Substitutions in a nanobody directed at Immunity protein 51

The nanobody covers a surface of Immunity protein 51 made of helical segments, their adjoining loops and a tyrosine on a strand. This surface mixes nonpolar side chains with acidic groups and exposed backbone.

Target sequence: MAHPDDFSALEPVRFVAGITASSIIYSPGGPEYHGHSSVLDAHGIEGSGYDFTGALQAVLTDRSPESMSAVGFDPEAGMVSVYGNDTDALLVAAKELHTLIVDAAALDAALHRAAELGFED

Starting nanobody: QWQLVESGGGLVQAGGSLRLSCTASGFTVSRYNMGWYRQTAGNEREWVAFITKKGVTKYADSVKGRFTISRDNAKNTVYLQMNSLKPEDTAVYYCATVGGSREEGYGYWGQGTPVTVSS

A model of the two together, with the target as the first chain:
Amino acid sequence: MAHPDDFSALEPVRFVAGITASSIIYSPGGPEYHGHSSVLDAHGIEGSGYDFTGALQAVLTDRSPESMSAVGFDPEAGMVSVYGNDTDALLVAAKELHTLIVDAAALDAALHRAAELGFED
Amino acid sequence: QWQLVESGGGLVQAGGSLRLSCTASGFTVSRYNMGWYRQTAGNEREWVAFITKKGVTKYADSVKGRFTISRDNAKNTVYLQMNSLKPEDTAVYYCATVGGSREEGYGYWGQGTPVTVSS
Repeated sequence: MAHPDDFSALEPVRFVAGITASSIIYSPGGPEYHGHSSVLDAHGIEGSGYDFTGALQAVLTDRSPESMSAVGFDPEAGMVSVYGNDTDALLVAAKELHTLIVDAAALDAALHRAAELGFED
Repeated sequence: QWQLVESGGGLVQAGGSLRLSCTASGFTVSRYNMGWYRQTAGNEREWVAFITKKGVTKYADSVKGRFTISRDNAKNTVYLQMNSLKPEDTAVYYCATVGGSREEGYGYWGQGTPVTVSS
């Protein structure tokens, strides 16, 4: 079972513990954006919470469909939000989201896959 | 508002087949990723299969090659064809949306449909 400390290395992804459900959150638009500008331009997107959520759903569908099936998503333009009771699934989602944040090639591939799977906003 | 009603469960001998149905009301199944889950007494729910909006299917390793998820949009229904059933497939089966928001049915499912596989 994942603990809040397991998320500490995944900044800027943050874990929020809750009584009935926990969540991970990420607010795009920080320093990480400078590494992604050409990818965002190529896809015609701004890198919103919706864009990152679609990419994350695509990666989870291919790499950990059980985690995709264990969590919910409640994004906004300024925030990715993934929530659920299965903290191991949340940790998987947080690790994949962190990869999309720090690796522009991973983000590019995930955005293409999101279009194929129907996860575009 | 949103409802999902599972049916088609029953008692079957090992090696047999069953087809489960999940009929939705209040929303259109083709606009959502849909999945099947199962639960035995005293255990957490186990994911079985899902189908994306665009028809891509994924399966748990324990059922891959034996179970098939499909969708009939005209009937607003998702199916789970279960072949080569084993006693360990005995569970209550539930359907749900996959990856939905709190407002769009995350974590909602009905009473389920029980499946018993006898040896």

Residues are numbered sequentially along each chain, not by an antibody scheme. All structures and binding outcomes are computed, and none is backed by experiment. Each variant is made from and compared with the template, the best design so far.

Introduced into the starting design, K53D produces a loss in predicted binding. Lys53, in the binder's CDR2, hydrogen-bonds to the backbone of target Gly118, whereas aspartate finds no steady partner. Binder Lys54 also loses its bond to target Ala115, and binder Val98 its packing against target Met68. A shorter side chain with no hydrogen-bond donor probably cannot stand in for lysine.

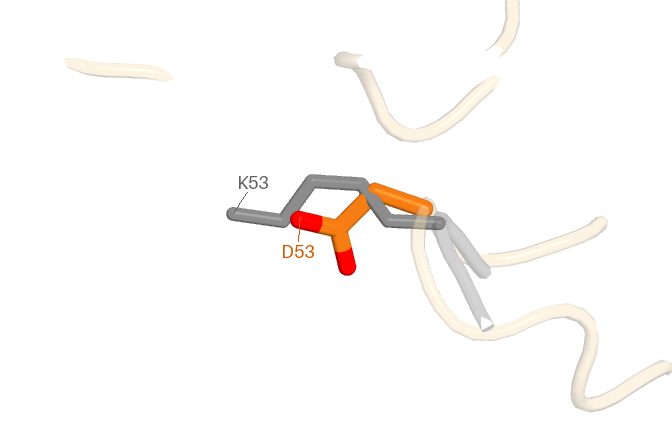
K53D is shown alone, in the close-up colours of gray for the old side chain, orange for the new and blue for any target residues. Here and below, any dashes link polar atoms that lie close in one sampled model; the text follows the consensus of the predictions, so the two can differ.

The G99I variant is predicted to bind far less tightly than the template. Gly99, in CDR3, lightly brushes target Gln57, Met68, Val71, Gly72 and Phe73. With isoleucine the binder cannot be placed reliably, which suggests too little room for a branched side chain.

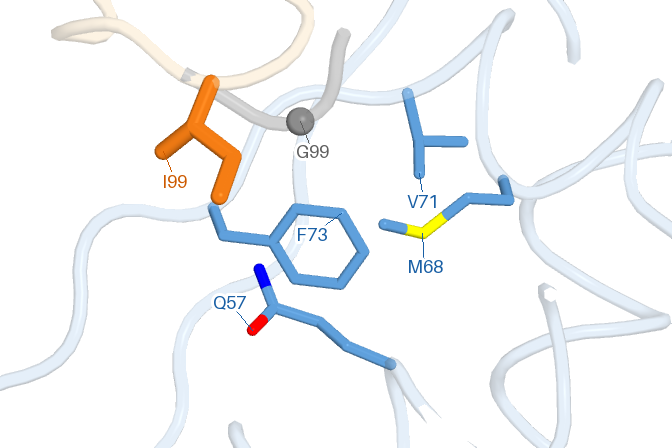
G99I is shown with target Gln57, Met68, Val71 and Phe73.

Against the target, G99E makes for a much worse predicted binder. Glycine's light contacts again give way to an uncertain binding mode. Glutamate would bring both bulk and charge into a largely nonpolar patch.

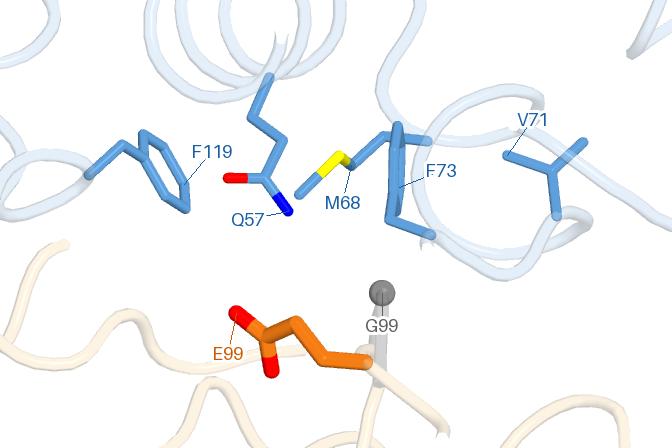
G99E is shown with target Gln57, Met68, Val71, Phe73 and Phe119.

N33T, when placed in the template, shifts predicted binding favorably and is carried forward. Asn33, in CDR1, grazes target Met68 and Phe119, and threonine grazes only Phe119. Elsewhere, binder Thr52 gains a hydrogen bond to the backbone of target Leu117, while binder Tyr106 loses one to target Ala70. The benefit may be indirect, arising from how the neighbouring CDR2 settles.

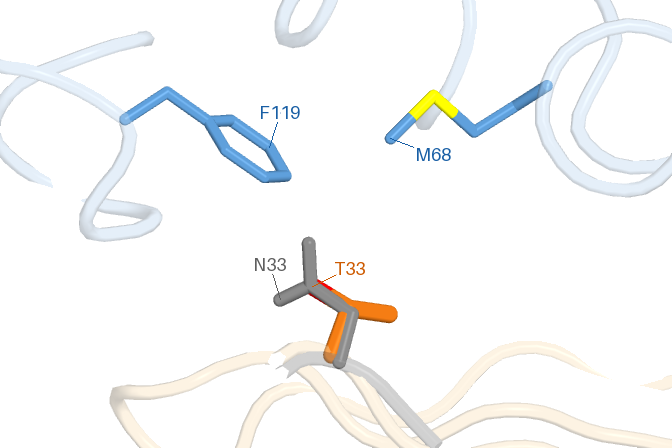
N33T is shown with target Met68 and Phe119.

Carrying Y106N, the binder is essentially unchanged in predicted binding, and the template keeps tyrosine. This CDR3 ring lies against target Val71, Gly72 and Tyr83. Asparagine trades that packing for a hydrogen bond to Tyr83, which may compensate, although binder Asp61 also comes near the like-charged target Glu66.

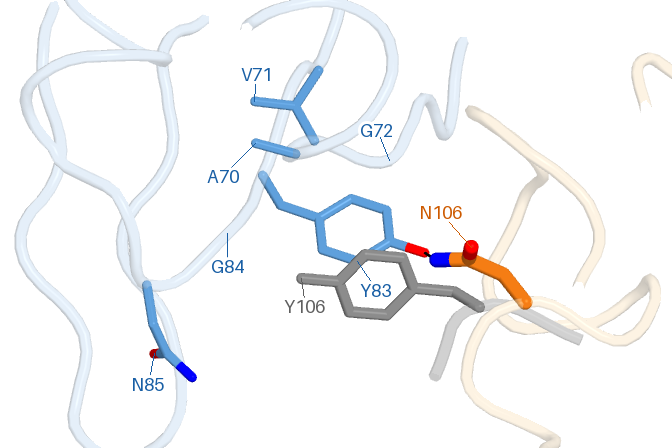
Y106N is shown with target Val71, Gly72, Tyr83 and their neighbours.

After V98Q, the binder is predicted to hold the target far more loosely. Glutamine retains the packing of CDR3 Val98 against target Met68 and Ser69 and adds a hydrogen bond to the Met68 backbone. Other contacts appear too, but the backbone bonds from binder Gly100 to target Phe73 and from binder Arg102 to target Tyr83 disappear. The longer side chain seems to gain locally while unsettling the rest of the loop.

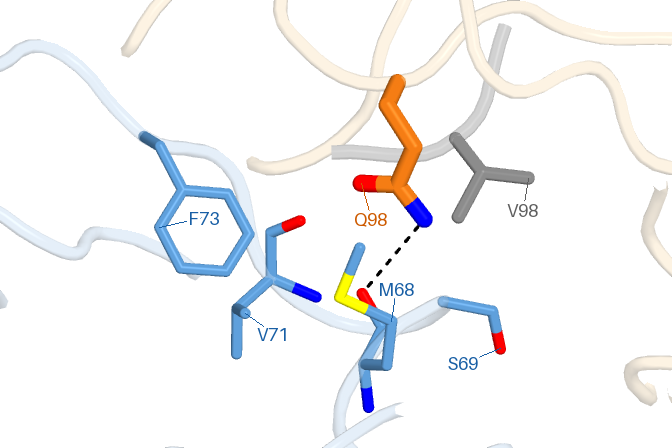
V98Q is shown with target Met68, Ser69, Val71 and Phe73.

Introduced into the template, T52V produces a gain in predicted binding and is retained alongside N33T. In CDR2, threonine's hydrogen bond to the backbone of target Leu117 gives way to valine packing against Leu117 and Phe119. Binder Lys54 gains a backbone bond to Leu117 and binder Phe50 reaches target Ser69, though binder Lys53 loses its bond to target Gly118. Exchanging a hydroxyl for a methyl, with little change in size, probably suits this hydrophobic patch.

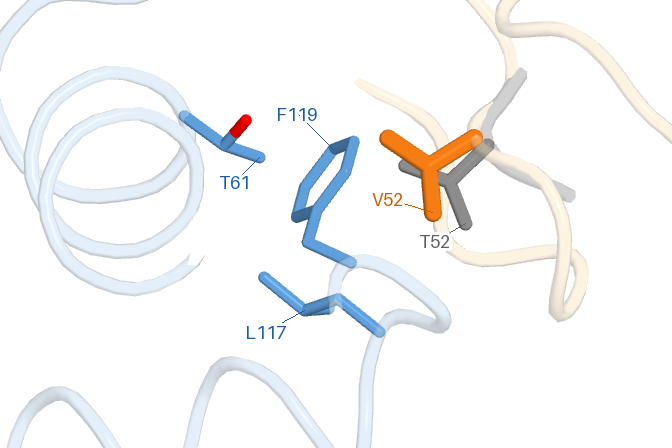
T52V is shown with target Thr61, Leu117 and Phe119.

The F50N variant is expected to bind much less tightly than the template. Phe50, in CDR2, spans target Thr61, Pro65, Met68 and Ser69, and with asparagine no dependable arrangement of the complex emerges. A small polar amide presumably cannot cover this helical surface as the ring does.

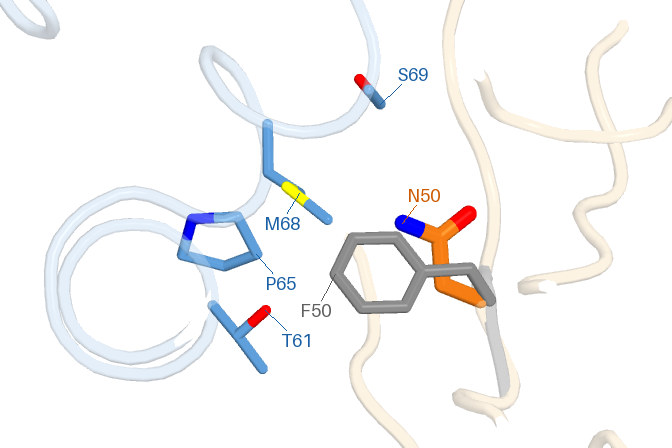
F50N is shown with target Thr61, Pro65, Met68 and Ser69.

K54M makes for a binder of about the same predicted strength and is not adopted. Methionine gives up the CDR2 lysine's hydrogen bond to the backbone of target Ala115 and rests against Glu116 in place of Gly118. Both residues pack against target Leu117 and form a backbone bond with it, so the charge appears dispensable.

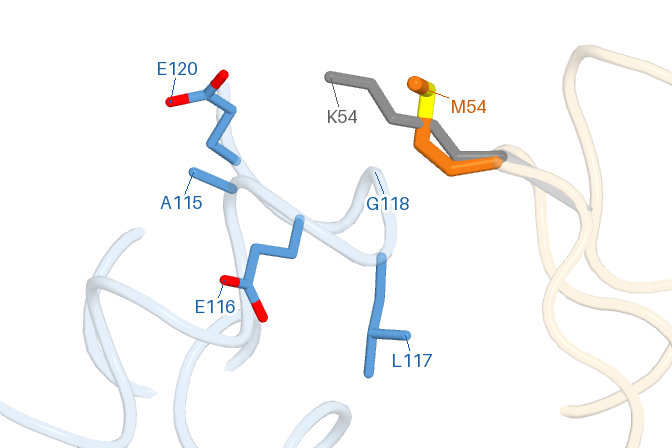
K54M is shown with target Ala115, Glu116, Leu117 and Gly118.

V52E, when placed in the template, shifts predicted binding sharply for the worse. Valine's fit against target Leu117 and Phe119 is replaced by a complex too uncertain to interpret. The likely cause is the cost of burying a carboxylate against nonpolar side chains, consistent with valine outperforming threonine.

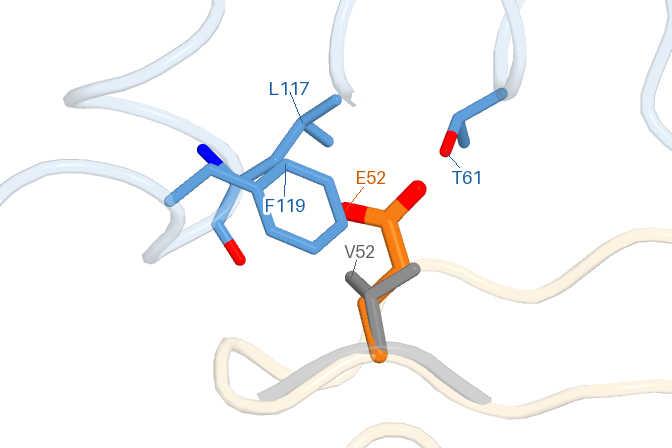
V52E is shown with target Thr61, Leu117 and Phe119.

Carrying S101M, the binder is about level with the template in computed binding, and serine stays. Ser101, in CDR3, forms a backbone bond with target Phe73 and touches Asp74. Methionine instead bonds through its backbone to target Tyr83, and binder Tyr106 loses its packing against target Val71 and Gly72. The contacts do not explain why these losses cost so little.

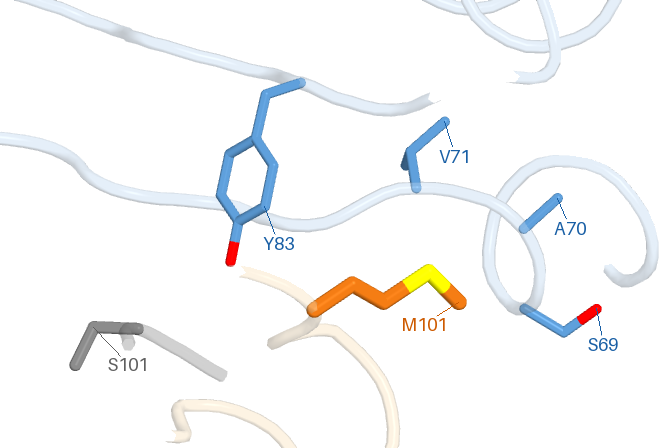
S101M is shown with target Ser69, Ala70, Val71 and Tyr83.

After F50I, the modelled binder holds the target more loosely than the template does. Isoleucine only skims target Thr61, Pro65, Met68 and Ser69, where phenylalanine packs, and a hydrogen bond gained between framework Trp47 and target Ser69 does not make up the difference. Together with F50N, this suggests that the position needs breadth as well as hydrophobicity.

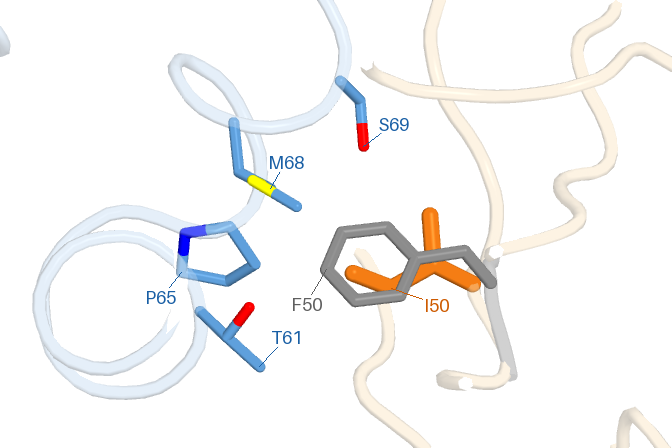
F50I is shown with target Thr61, Pro65, Met68 and Ser69.

Introduced into the template, Y106Q produces no net change in predicted binding and is set aside. Glutamine loses the ring's contacts with target Val71 and Gly72 but both packs against and hydrogen-bonds to target Tyr83. As with asparagine, a polar contact may offset the lost surface.

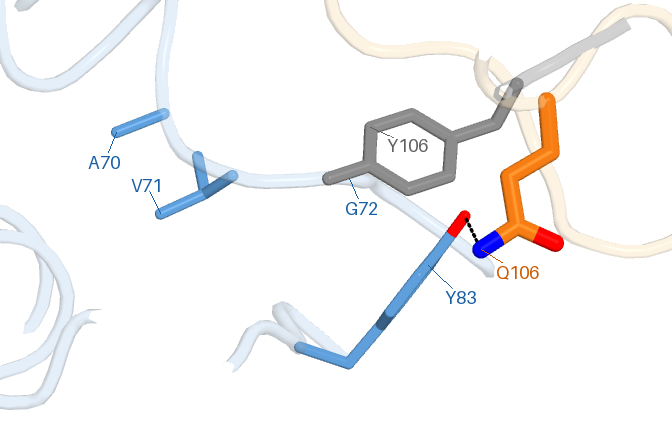
Y106Q is shown with target Ala70, Val71, Gly72 and Tyr83.

The Y106F variant is predicted to bind about as tightly as the template, which stays as it is. Phenylalanine preserves the packing against target Val71, Gly72 and Tyr83, so the hydroxyl seems unnecessary. Binder Lys53 regains its bond to target Gly118, while binder Val98 and Ser101 lose contacts with target Ser69 and Phe73, respectively.

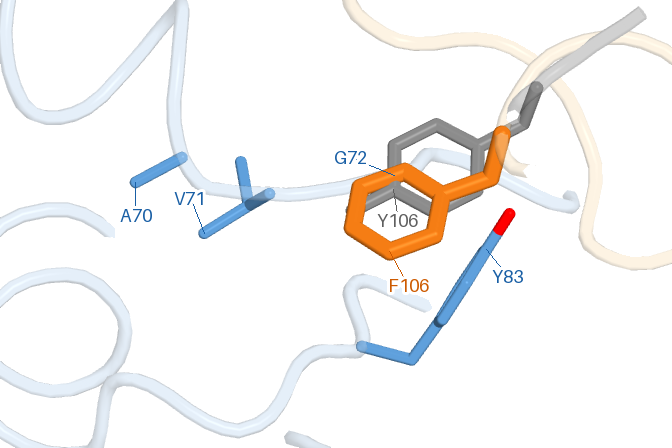
Y106F is shown with target Ala70, Val71, Gly72 and Tyr83.

Against the target, G99R makes for a far worse predicted binder. Despite its length, arginine merely grazes target Gly72 and Phe73 and loses glycine's light contact with Gln57, Met68 and Val71. A side chain here may hinder the close approach of CDR3.

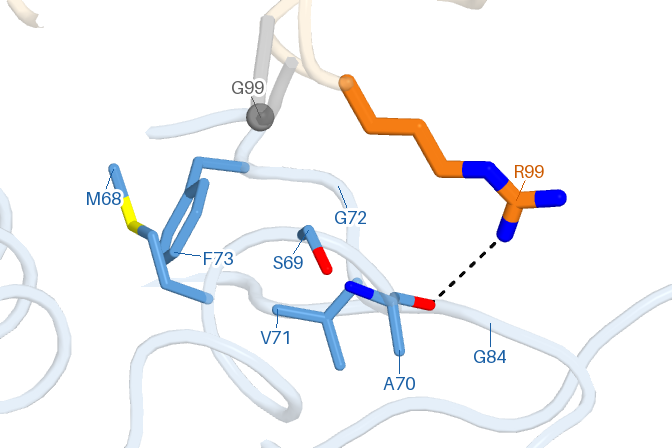
G99R is shown with target Met68, Val71, Gly72, Phe73 and their neighbours.

G99M, when placed in the template, causes a large unfavorable shift in predicted binding. Methionine makes only faint contact with target Met68 and Phe73. Binder Arg102 gains packing against target Asp74, but the backbone bonds from binder Ser101 and Arg102 to target Phe73 and Tyr83 are lost. Since nonpolar, acidic and basic replacements all fare badly, glycine's small size or backbone freedom is probably what matters.

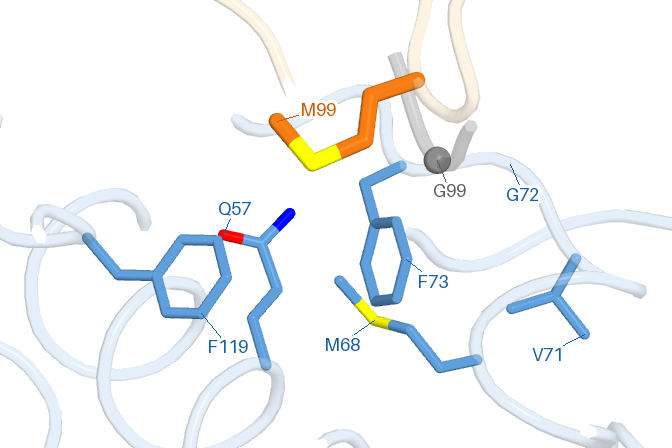
G99M is shown with target Gln57, Met68, Val71, Gly72 and Phe73.

Carrying K58D, the binder is severely impaired in predicted binding. Lys58, in CDR2, forms a salt bridge with target Asp62 and lies along Thr61 and Pro65. Aspartate keeps only the Pro65 contact, and probably turns an attraction to Asp62 into a repulsion.

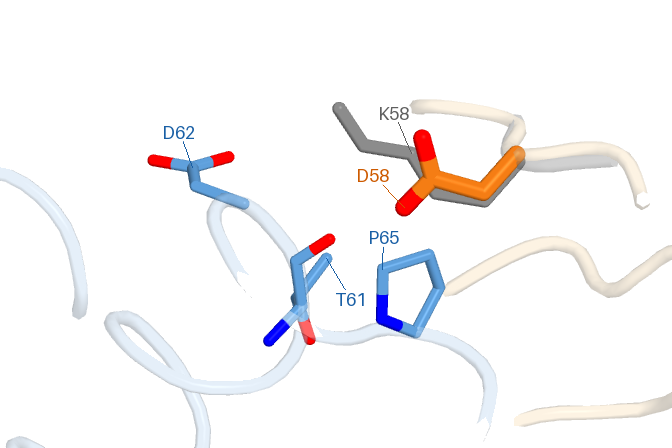
K58D is shown with target Thr61, Asp62 and Pro65.

The best design overall carries N33T and T52V. It is predicted to bind far better than the starting nanobody, and its interface is modelled with confidence.

Final sequence: QWQLVESGGGLVQAGGSLRLSCTASGFTVSRYTMGWYRQTAGNEREWVAFIVKKGVTKYADSVKGRFTISRDNAKNTVYLQMNSLKPEDTAVYYCATVGGSREEGYGYWGQGTPVTVSS

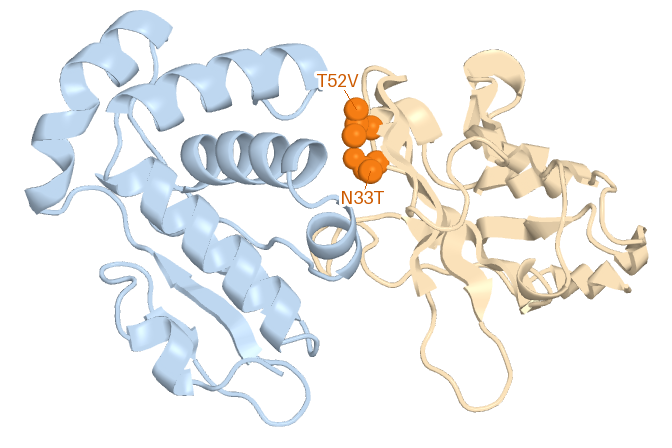
The final complex is shown with the target in pale blue, the binder in pale orange and the N33T and T52V side chains as orange spheres.

The predictions favor a binder that covers the target's helical surface around Pro65 with a broad ring at position 50, supported by framework Tyr37 and Trp47, and that offers a positive charge at 58 to target Asp62. They favor a compact nonpolar residue at 52 against target Leu117 and Phe119, threonine over asparagine at 33, and lysine over aspartate at 53. In CDR3, valine at 98 and glycine at 99 appear to let the loop backbone hydrogen-bond to target Phe73 and Tyr83. Binder positions 54, 101 and 106 tolerate the replacements tried without benefiting from them. The predictions argue against acidic residues at 52, 53 and 58, smaller residues at 50, a longer polar residue at 98 and added bulk at 99.